Student: A phenylalanine lies on the strands of this site, with a lysine in the loop right beside it. The target is a SOS1/NGEF-like PH domain-containing protein from Rhabditomorpha, and the binder is a nanobody.

Target: MDSFEVAEGDEPSKERYVFLFKNKLMITDKNDRTTPATYTHCATIRLDKYTVTTHALHEDTIILKPKELGLPQFSLKPKDSGTAEYVRKAWLKDIAEEQEAYGKRAF

Starting nanobody: DVQLVESGGGVVQPGGSLRLSCVASGYTSSIDMMGWYRQAPGKEREKVAHIFSNGVQIYADSAKGRFTISRDESKNTVYLQMNSLRPEDTAAYYCRAEPRGSDDDYWGQGTLVTVSS

Folding the sequences together gives this model.
Amino acid sequence: MDSFEVAEGDEPSKERYVFLFKNKLMITDKNDRTTPATYTHCATIRLDKYTVTTHALHEDTIILKPKELGLPQFSLKPKDSGTAEYVRKAWLKDIAEEQEAYGKRAF
Amino acid sequence: DVQLVESGGGVVQPGGSLRLSCVASGYTSSIDMMGWYRQAPGKEREKVAHIFSNGVQIYADSAKGRFTISRDESKNTVYLQMNSLRPEDTAAYYCRAEPRGSDDDYWGQGTLVTVSS
């Protein structure tokens, strides 16, 4: 789990906490008022319905392009510029591994 | 195959509490996620709360602050403690599970919660 500036479609970006779970990215808001912290669901991204790339000009930004009409595009920009490239590389690797594993589980 | 059995539903007055339980059985691998959904008459099924094998808890906005999900790992049981119940919480509540290594969603048959004065 890491925090990102997340943009959904043409909406302004917002700080979100993103979880990778199997074939899903779960976009959440963090509730710091609880111990341990809990999270409020905002959106779910089904990775089998998205192509994952990087932005051509902003290499720290992960782009999720939908394969189907009617689904929004997402962009995930790591919050900490000092670790952004490392975070991006780690998340791209983990997402690719889950997409591969999903294909094997589905067949 | 995974089987999920919900219990704990019933009729309760506004402001009351109920505790739902969901017992999972028939699986060959650990369960990565269990959760609760609900469906009121004439409405789409909606997420309520999820708990993951690493302990992370994710709530719908409507459940935040009133409902608490928890699990008993020794019994593969997940609970939903529902406090400060309102008439709009009236719905059939369904347990869902995602076992490790499977994309199949497993659902219980549901337990009815009615909140009425």

How do they meet?

Tutor: All structures and outcomes here are computed, and none is measured. Numbering runs sequentially along each chain, with no antibody scheme. The nanobody's CDR2 lies across the target's Phe19, Phe21 and Met26 and pairs its backbone with the strand carrying Tyr39 and His41. CDR3 reaches the target's Lys22 and Lys24, and Arg105 on a helix.

Student: With D32K in CDR1, does the mutant hold on as well as before?

Tutor: No, it is predicted to hold less well. The binder's Asp32 rests against the target's Phe21, whereas the mutant has no reliable placement. A new positive charge may be unwelcome near the target's Lys22.

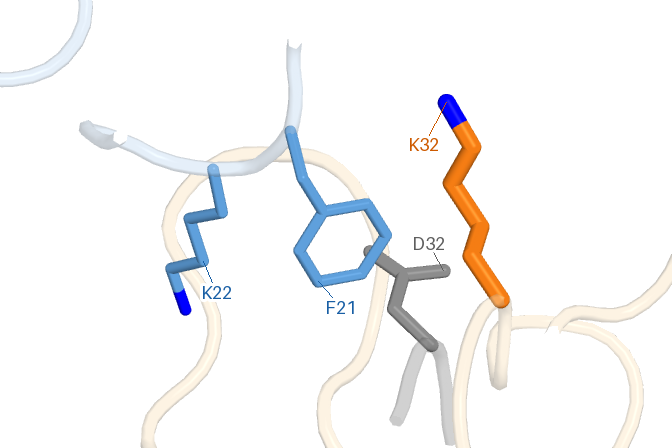
D32K beside the target's Phe21 and Lys22, with the old side chain gray, the new one orange and target residues blue. In every panel, a dashed line is a polar contact in that particular model; the text goes by what most predictions agree on, which may be fewer bonds.

Student: Does Y59Q in CDR2 make the binder less sticky?

Tutor: Yes, far less sticky in the prediction. The binder's Tyr59 leans on the target's Thr38 and forms backbone hydrogen bonds with Tyr39 and His41. With glutamine, no trustworthy complex emerges, so the ring may support that pairing.

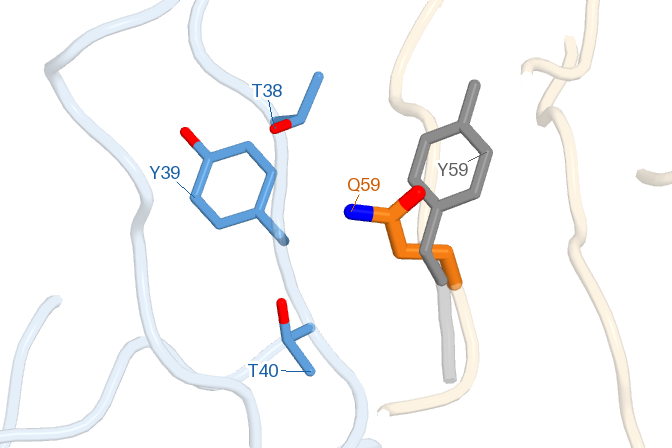
Y59Q with the target's Thr38, Tyr39 and Thr40.

Student: Does I58V/E98I bind more tightly or more loosely than the parent?

Tutor: Much more loosely, as modelled. In CDR2, Ile58 touches the target's Phe19, Met26, Thr28, Tyr39 and His41. In CDR3, Glu98 meets the target's Phe21 and forms salt bridges with Lys22 and Lys24. The mutant's position is uncertain, and either the shorter side chain or the lost charge could be responsible.

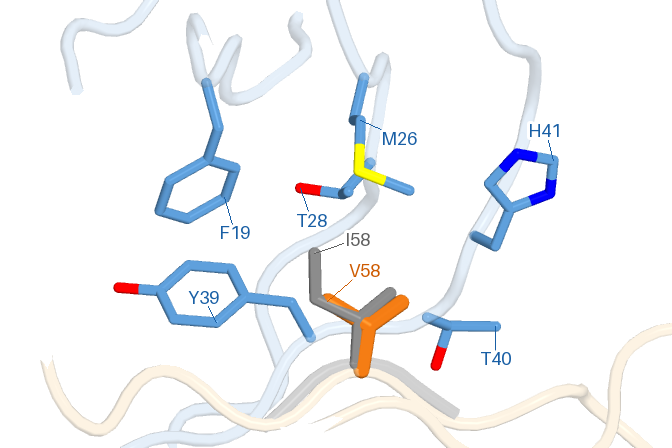
I58V, with the mutant laid onto the parent's pose, among target residues including Met26, Thr28, Tyr39 and His41.

Student: Does M33A improve, impair or maintain binding?

Tutor: It is predicted to maintain it, so the parent stays. Alanine at this CDR1 position still touches the target's Phe21, suggesting that methionine's length adds little.

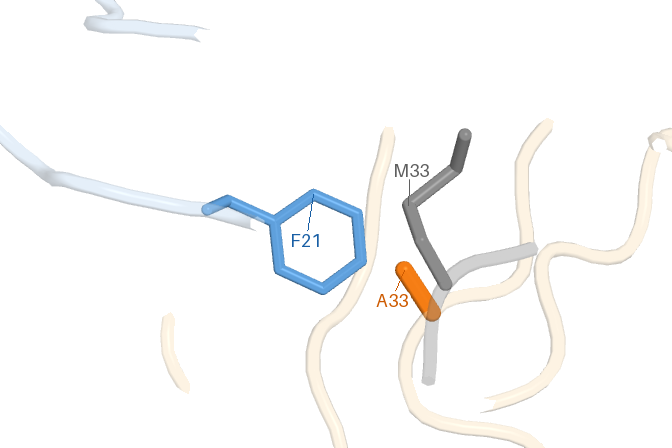
M33A next to the target's Phe21.

Student: Would you expect G101Y in CDR3 to help engage the target?

Tutor: Yes, it should help, and this mutant becomes the parent. Glycine only grazes the target's Arg105, and tyrosine grazes both Arg105 and Lys22, while the binder's Asp32 and Met33 leave Phe21. These contacts hardly explain the gain; perhaps replacing glycine steadies the loop.

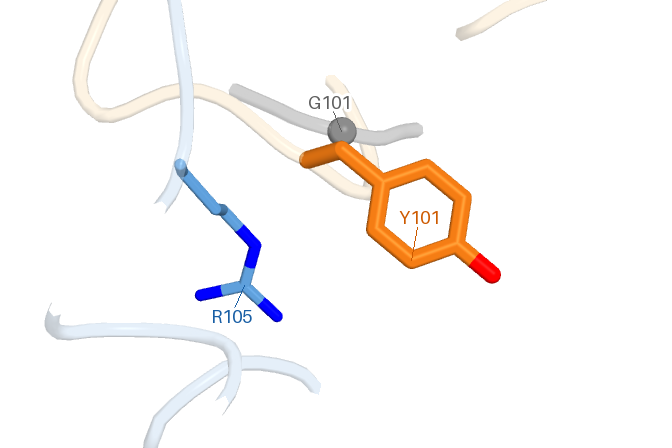
G101Y near the target's Arg105.

Student: Is the hold as good with Y59H?

Tutor: No, the predicted hold is weaker. Histidine keeps the contact with the target's Thr38 and the backbone bonds to Tyr39 and His41, though the binder's Asp103 loses touch with the target's Tyr102. The smaller, more polar ring may support the pairing less well.

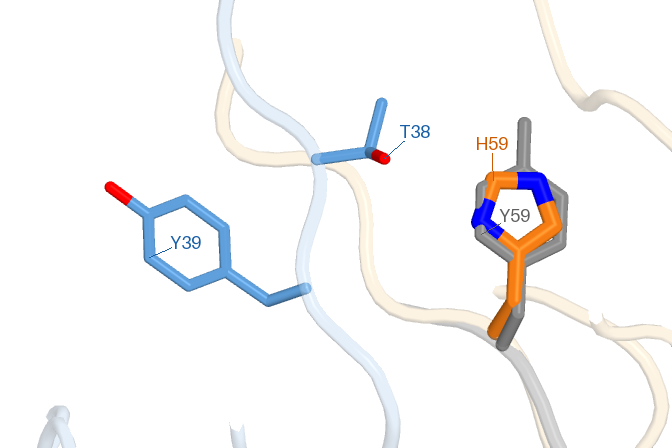
Y59H with the target's Thr38 and Tyr39.

Student: Does I58V alone reduce stickiness?

Tutor: Yes, the computed stickiness falls. Valine still reaches the target's Tyr39 and His41 but no longer Met26 or Thr28. The binder's Asp32, Met33 and Glu98 regain contact with Phe21, without making up the loss. Isoleucine's extra carbon seems to fill useful space.

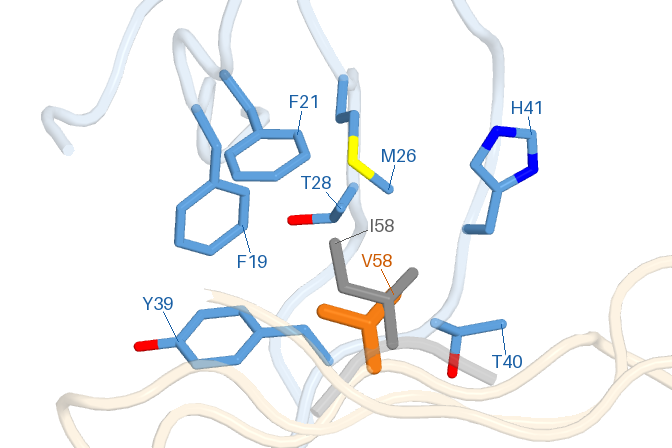
I58V among target residues including Met26, Thr28, Tyr39 and His41.

Student: Is Y101R/S102T tighter or looser?

Tutor: Neither; it is predicted to bind about as well, and is not carried forward. Arginine brushes the target's Arg105 as tyrosine does, losing only a faint touch on Lys22. Threonine keeps serine's hydrogen bond to Lys22, which runs through the backbone and so need not depend on the side chain.

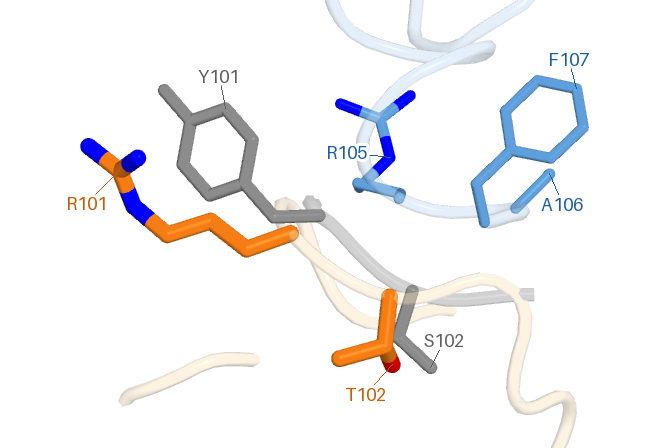
Y101R/S102T near the target's Arg105, Ala106 and Phe107.

Student: What is your estimate for Y59G?

Tutor: It likely impairs binding severely. Tyrosine's contact with the target's Thr38 and its pairing with Tyr39 and His41 give way to a complex that cannot be modelled with confidence. Glycine removes the ring and probably makes the strand too flexible.

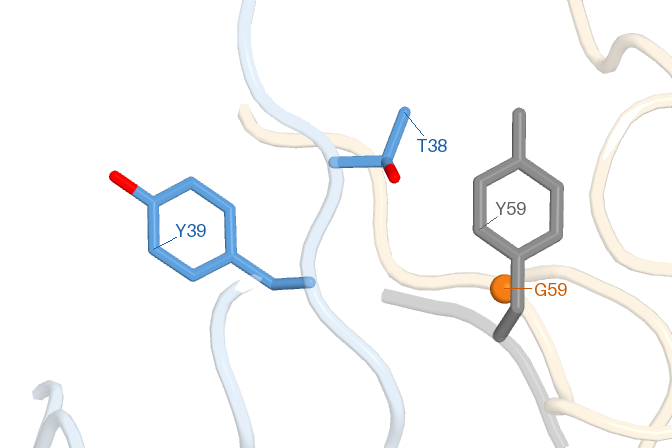
Y59G with the target's Thr38 and Tyr39.

Student: Should Y59F/S102E help engagement?

Tutor: Yes, it is expected to, and both changes enter the parent. Phenylalanine keeps tyrosine's contacts, and glutamate keeps the backbone bond to the target's Lys22. The binder's Asp105 gains a salt bridge to Lys22, its Asp103 bonds to the backbone of the target's Gly103, and its framework Lys47 trades a hydrogen bond with Thr44 for contact with His41. Added negative charge may suit this basic region, but neither change can take the credit alone.

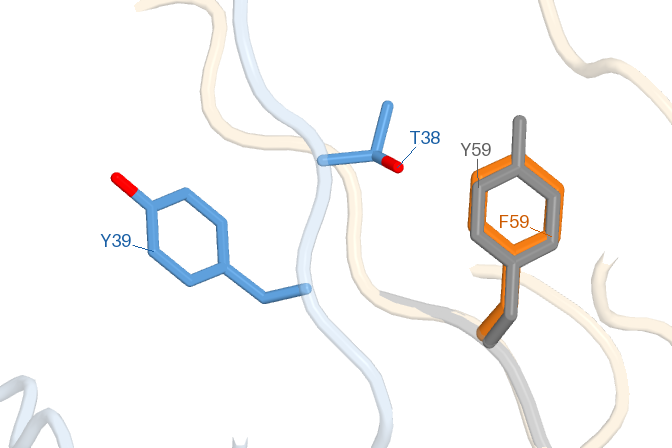
Y59F with the target's Thr38 and Tyr39.

Student: Does P99W hold on as well as this parent?

Tutor: No, less well in the model. Tryptophan preserves the CDR3 backbone bond to the target's Lys22, but the binder's Lys47 leaves His41 and its Asp103 loses the bond to Gly103. Proline's rigidity may set the loop's shape.

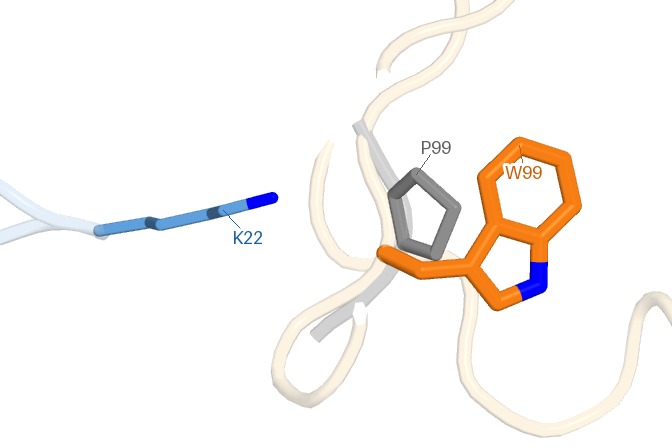
P99W beside the target's Lys22.

Student: Is E98D/R100N any less sticky?

Tutor: Yes, predicted stickiness drops sharply. The binder's Glu98 forms a salt bridge with the target's Lys24, which the shorter aspartate scarcely reaches. Asn100 settles against Lys22, where arginine only skims Lys22 and Arg105. The binder's Pro99 and Glu102 lose their backbone bonds to Lys22, and Asp103 its bond to Gly103. New contacts outside CDR3 do not compensate. The loop seems to shift, through either change or both.

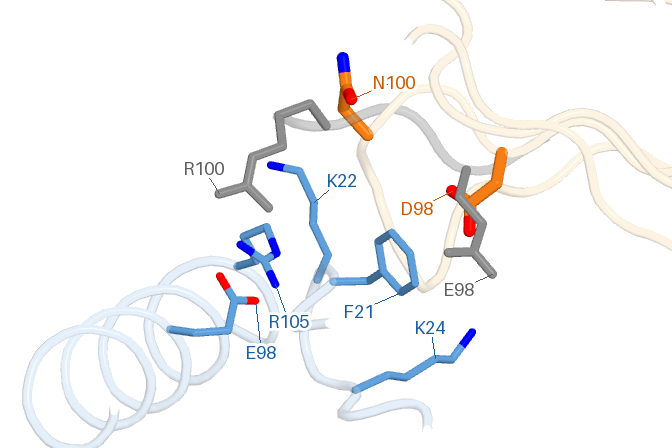
E98D/R100N with target residues including Phe21, Lys22, Lys24 and Arg105.

Student: Does H50M in CDR2 tighten or loosen binding?

Tutor: It tightens the predicted binding and joins the parent. Histidine makes no consistent contact, whereas methionine reaches the target's Met26. A flexible, nonpolar side chain plausibly fits this hydrophobic patch better.

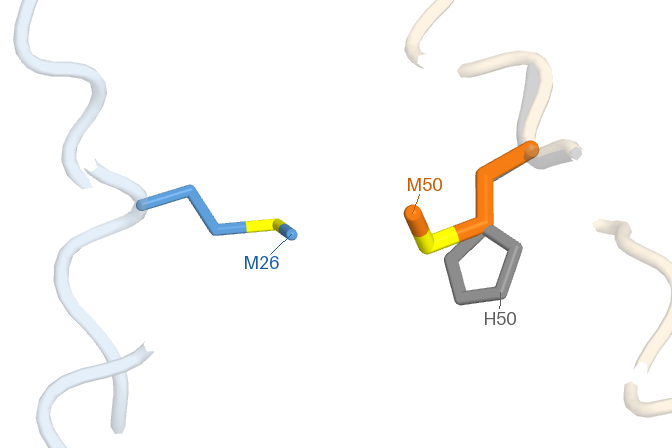
H50M next to the target's Met26.

Student: How would you judge Y101G/E102S?

Tutor: It likely impairs binding greatly. Glycine loses tyrosine's light touch on the target's Arg105, while serine keeps the backbone bond to Lys22. The binder's Asp105 loses its salt bridge to Lys22, and its Arg96 comes near the like-charged Lys24. Restoring both starting residues may leave CDR3 too mobile and less suited to the lysines, though their shares cannot be separated.

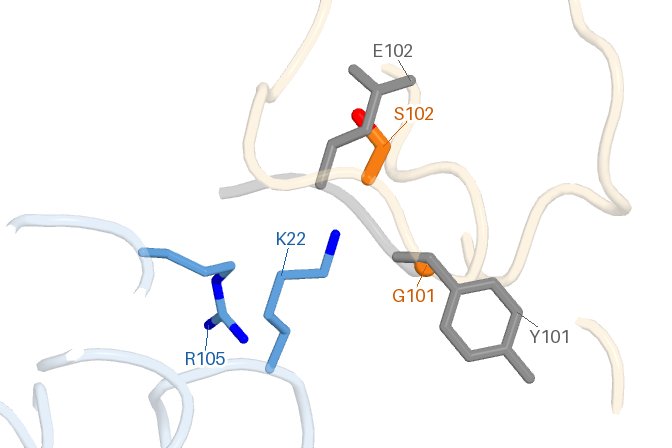
Y101G/E102S near the target's Lys22 and Arg105.

Student: Would F52M in CDR2 help?

Tutor: No, it should hinder engagement. The binder's Phe52 lies against the target's Phe21, and methionine touches both Phe21 and Phe19. The binder's Met33 also gains contact with Phe21 and its Asp104 bonds to Lys22, but Arg96 again approaches Lys24. That repulsion, or losing the fit between the rings, may outweigh the additions.

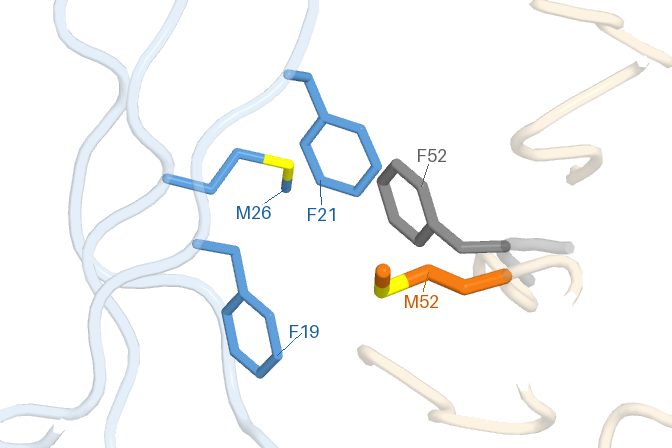
F52M among the target's Phe19, Phe21 and Met26.

Student: With D103Y in CDR3, is the hold as good as before?

Tutor: Yes, and even better by prediction, so it becomes the parent. Aspartate touches the target's Arg105 and Ala106, bonds to their backbone and forms a salt bridge with Arg105. Tyrosine gives up those polar links and lies against the target's Tyr102, Arg105 and Ala106. The binder's Val56 gains contact with Phe21 and its Asp104 a backbone bond to Lys22, while Lys47 leaves Met26. Covering the helix with a ring seems worth more than an exposed charge pair.

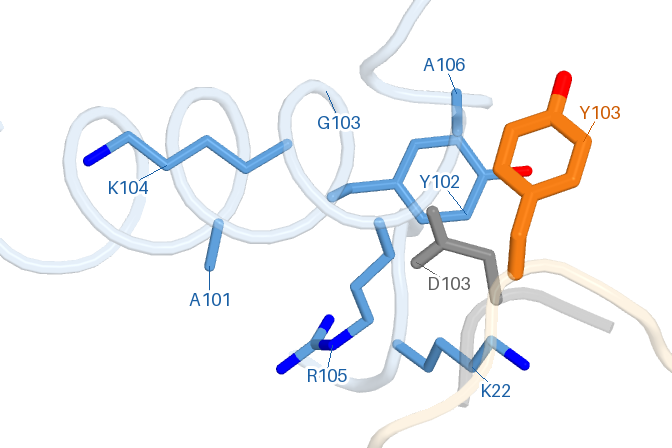
D103Y with target residues including Lys22, Tyr102, Arg105 and Ala106.

Student: Does F59Q cost this parent any stickiness?

Tutor: Yes, a great deal in the prediction. Glutamine keeps the backbone pairing with the target's Tyr39 and His41 but loses Thr38, and the binder's Asp104 loses its bond to Lys22. Pairing alone appears insufficient without the ring.

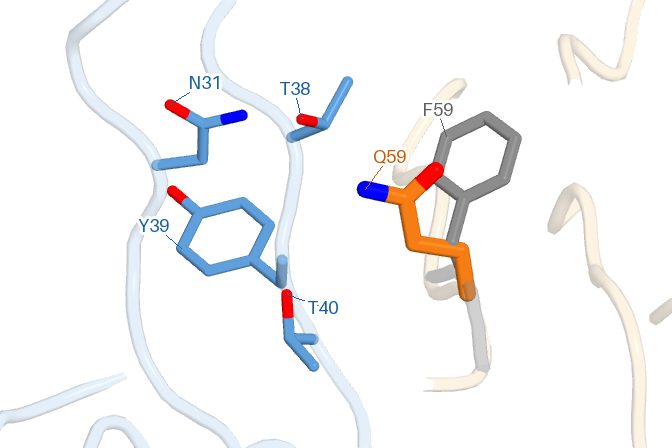
F59Q with the target's Asn31, Thr38, Tyr39 and Thr40.

Student: Is Y101H tighter or looser than the parent?

Tutor: Neither; modelled binding is about the same, so tyrosine stays. Both rings just brush the target's Arg105, and a new bond from the binder's Asp32 to the backbone of Lys22 brings no evident benefit.

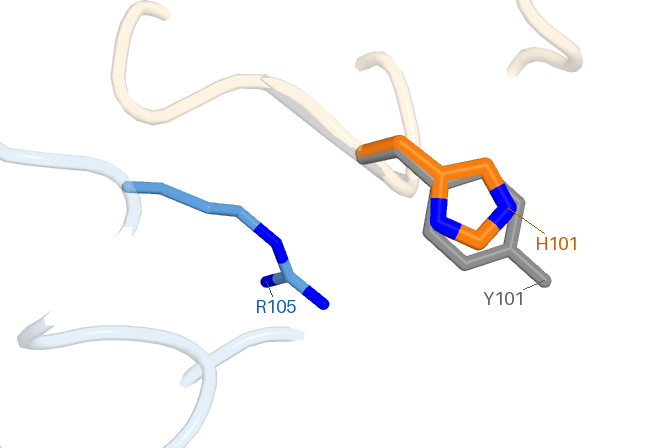
Y101H near the target's Arg105.

Student: Which design is best overall?

Tutor: The one carrying H50M/Y59F/G101Y/S102E/D103Y. It is predicted to bind far better than the starting nanobody, with a confidently modelled interface.

Its sequence: DVQLVESGGGVVQPGGSLRLSCVASGYTSSIDMMGWYRQAPGKEREKVAMIFSNGVQIFADSAKGRFTISRDESKNTVYLQMNSLRPEDTAAYYCRAEPRYEYDDYWGQGTLVTVSS

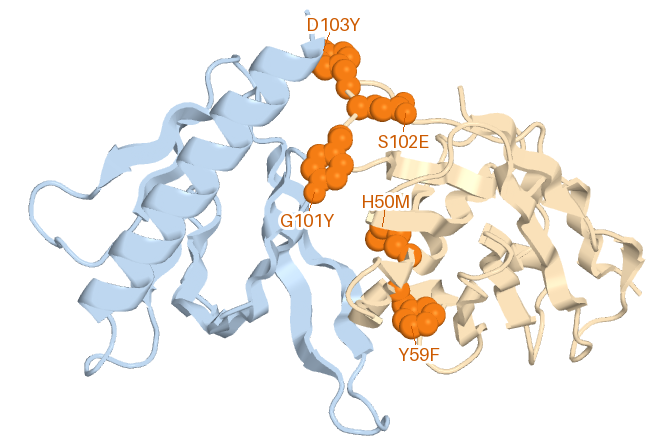
The whole final complex, with the target pale blue, the binder pale orange and side chains that differ from the start as orange spheres.

Student: What does this target want from a binder?

Tutor: On the target's strands, the predictions favor backbone pairing with Tyr39 and His41, backed by nonpolar side chains in CDR2: methionine at binder position 50 against Met26, phenylalanine at 52 against Phe21, isoleucine at 58, and phenylalanine or tyrosine at 59 against Thr38.

In CDR3 they favor proline at 99, tyrosine at 103 against the helix, and acidic residues near the target's Lys22 and Lys24. The binder's Glu98 and Asp105 form the salt bridges, although the case for Glu98 and Glu102 rests on paired changes. Position 101 accepts tyrosine, histidine and apparently arginine, and position 33 tolerates alanine.

They disfavor lysine at binder position 32, methionine at 52, valine at 58, tryptophan at 99 and glycine at 101. At 59, histidine is a step down, and removing the ring altogether carries a large predicted cost.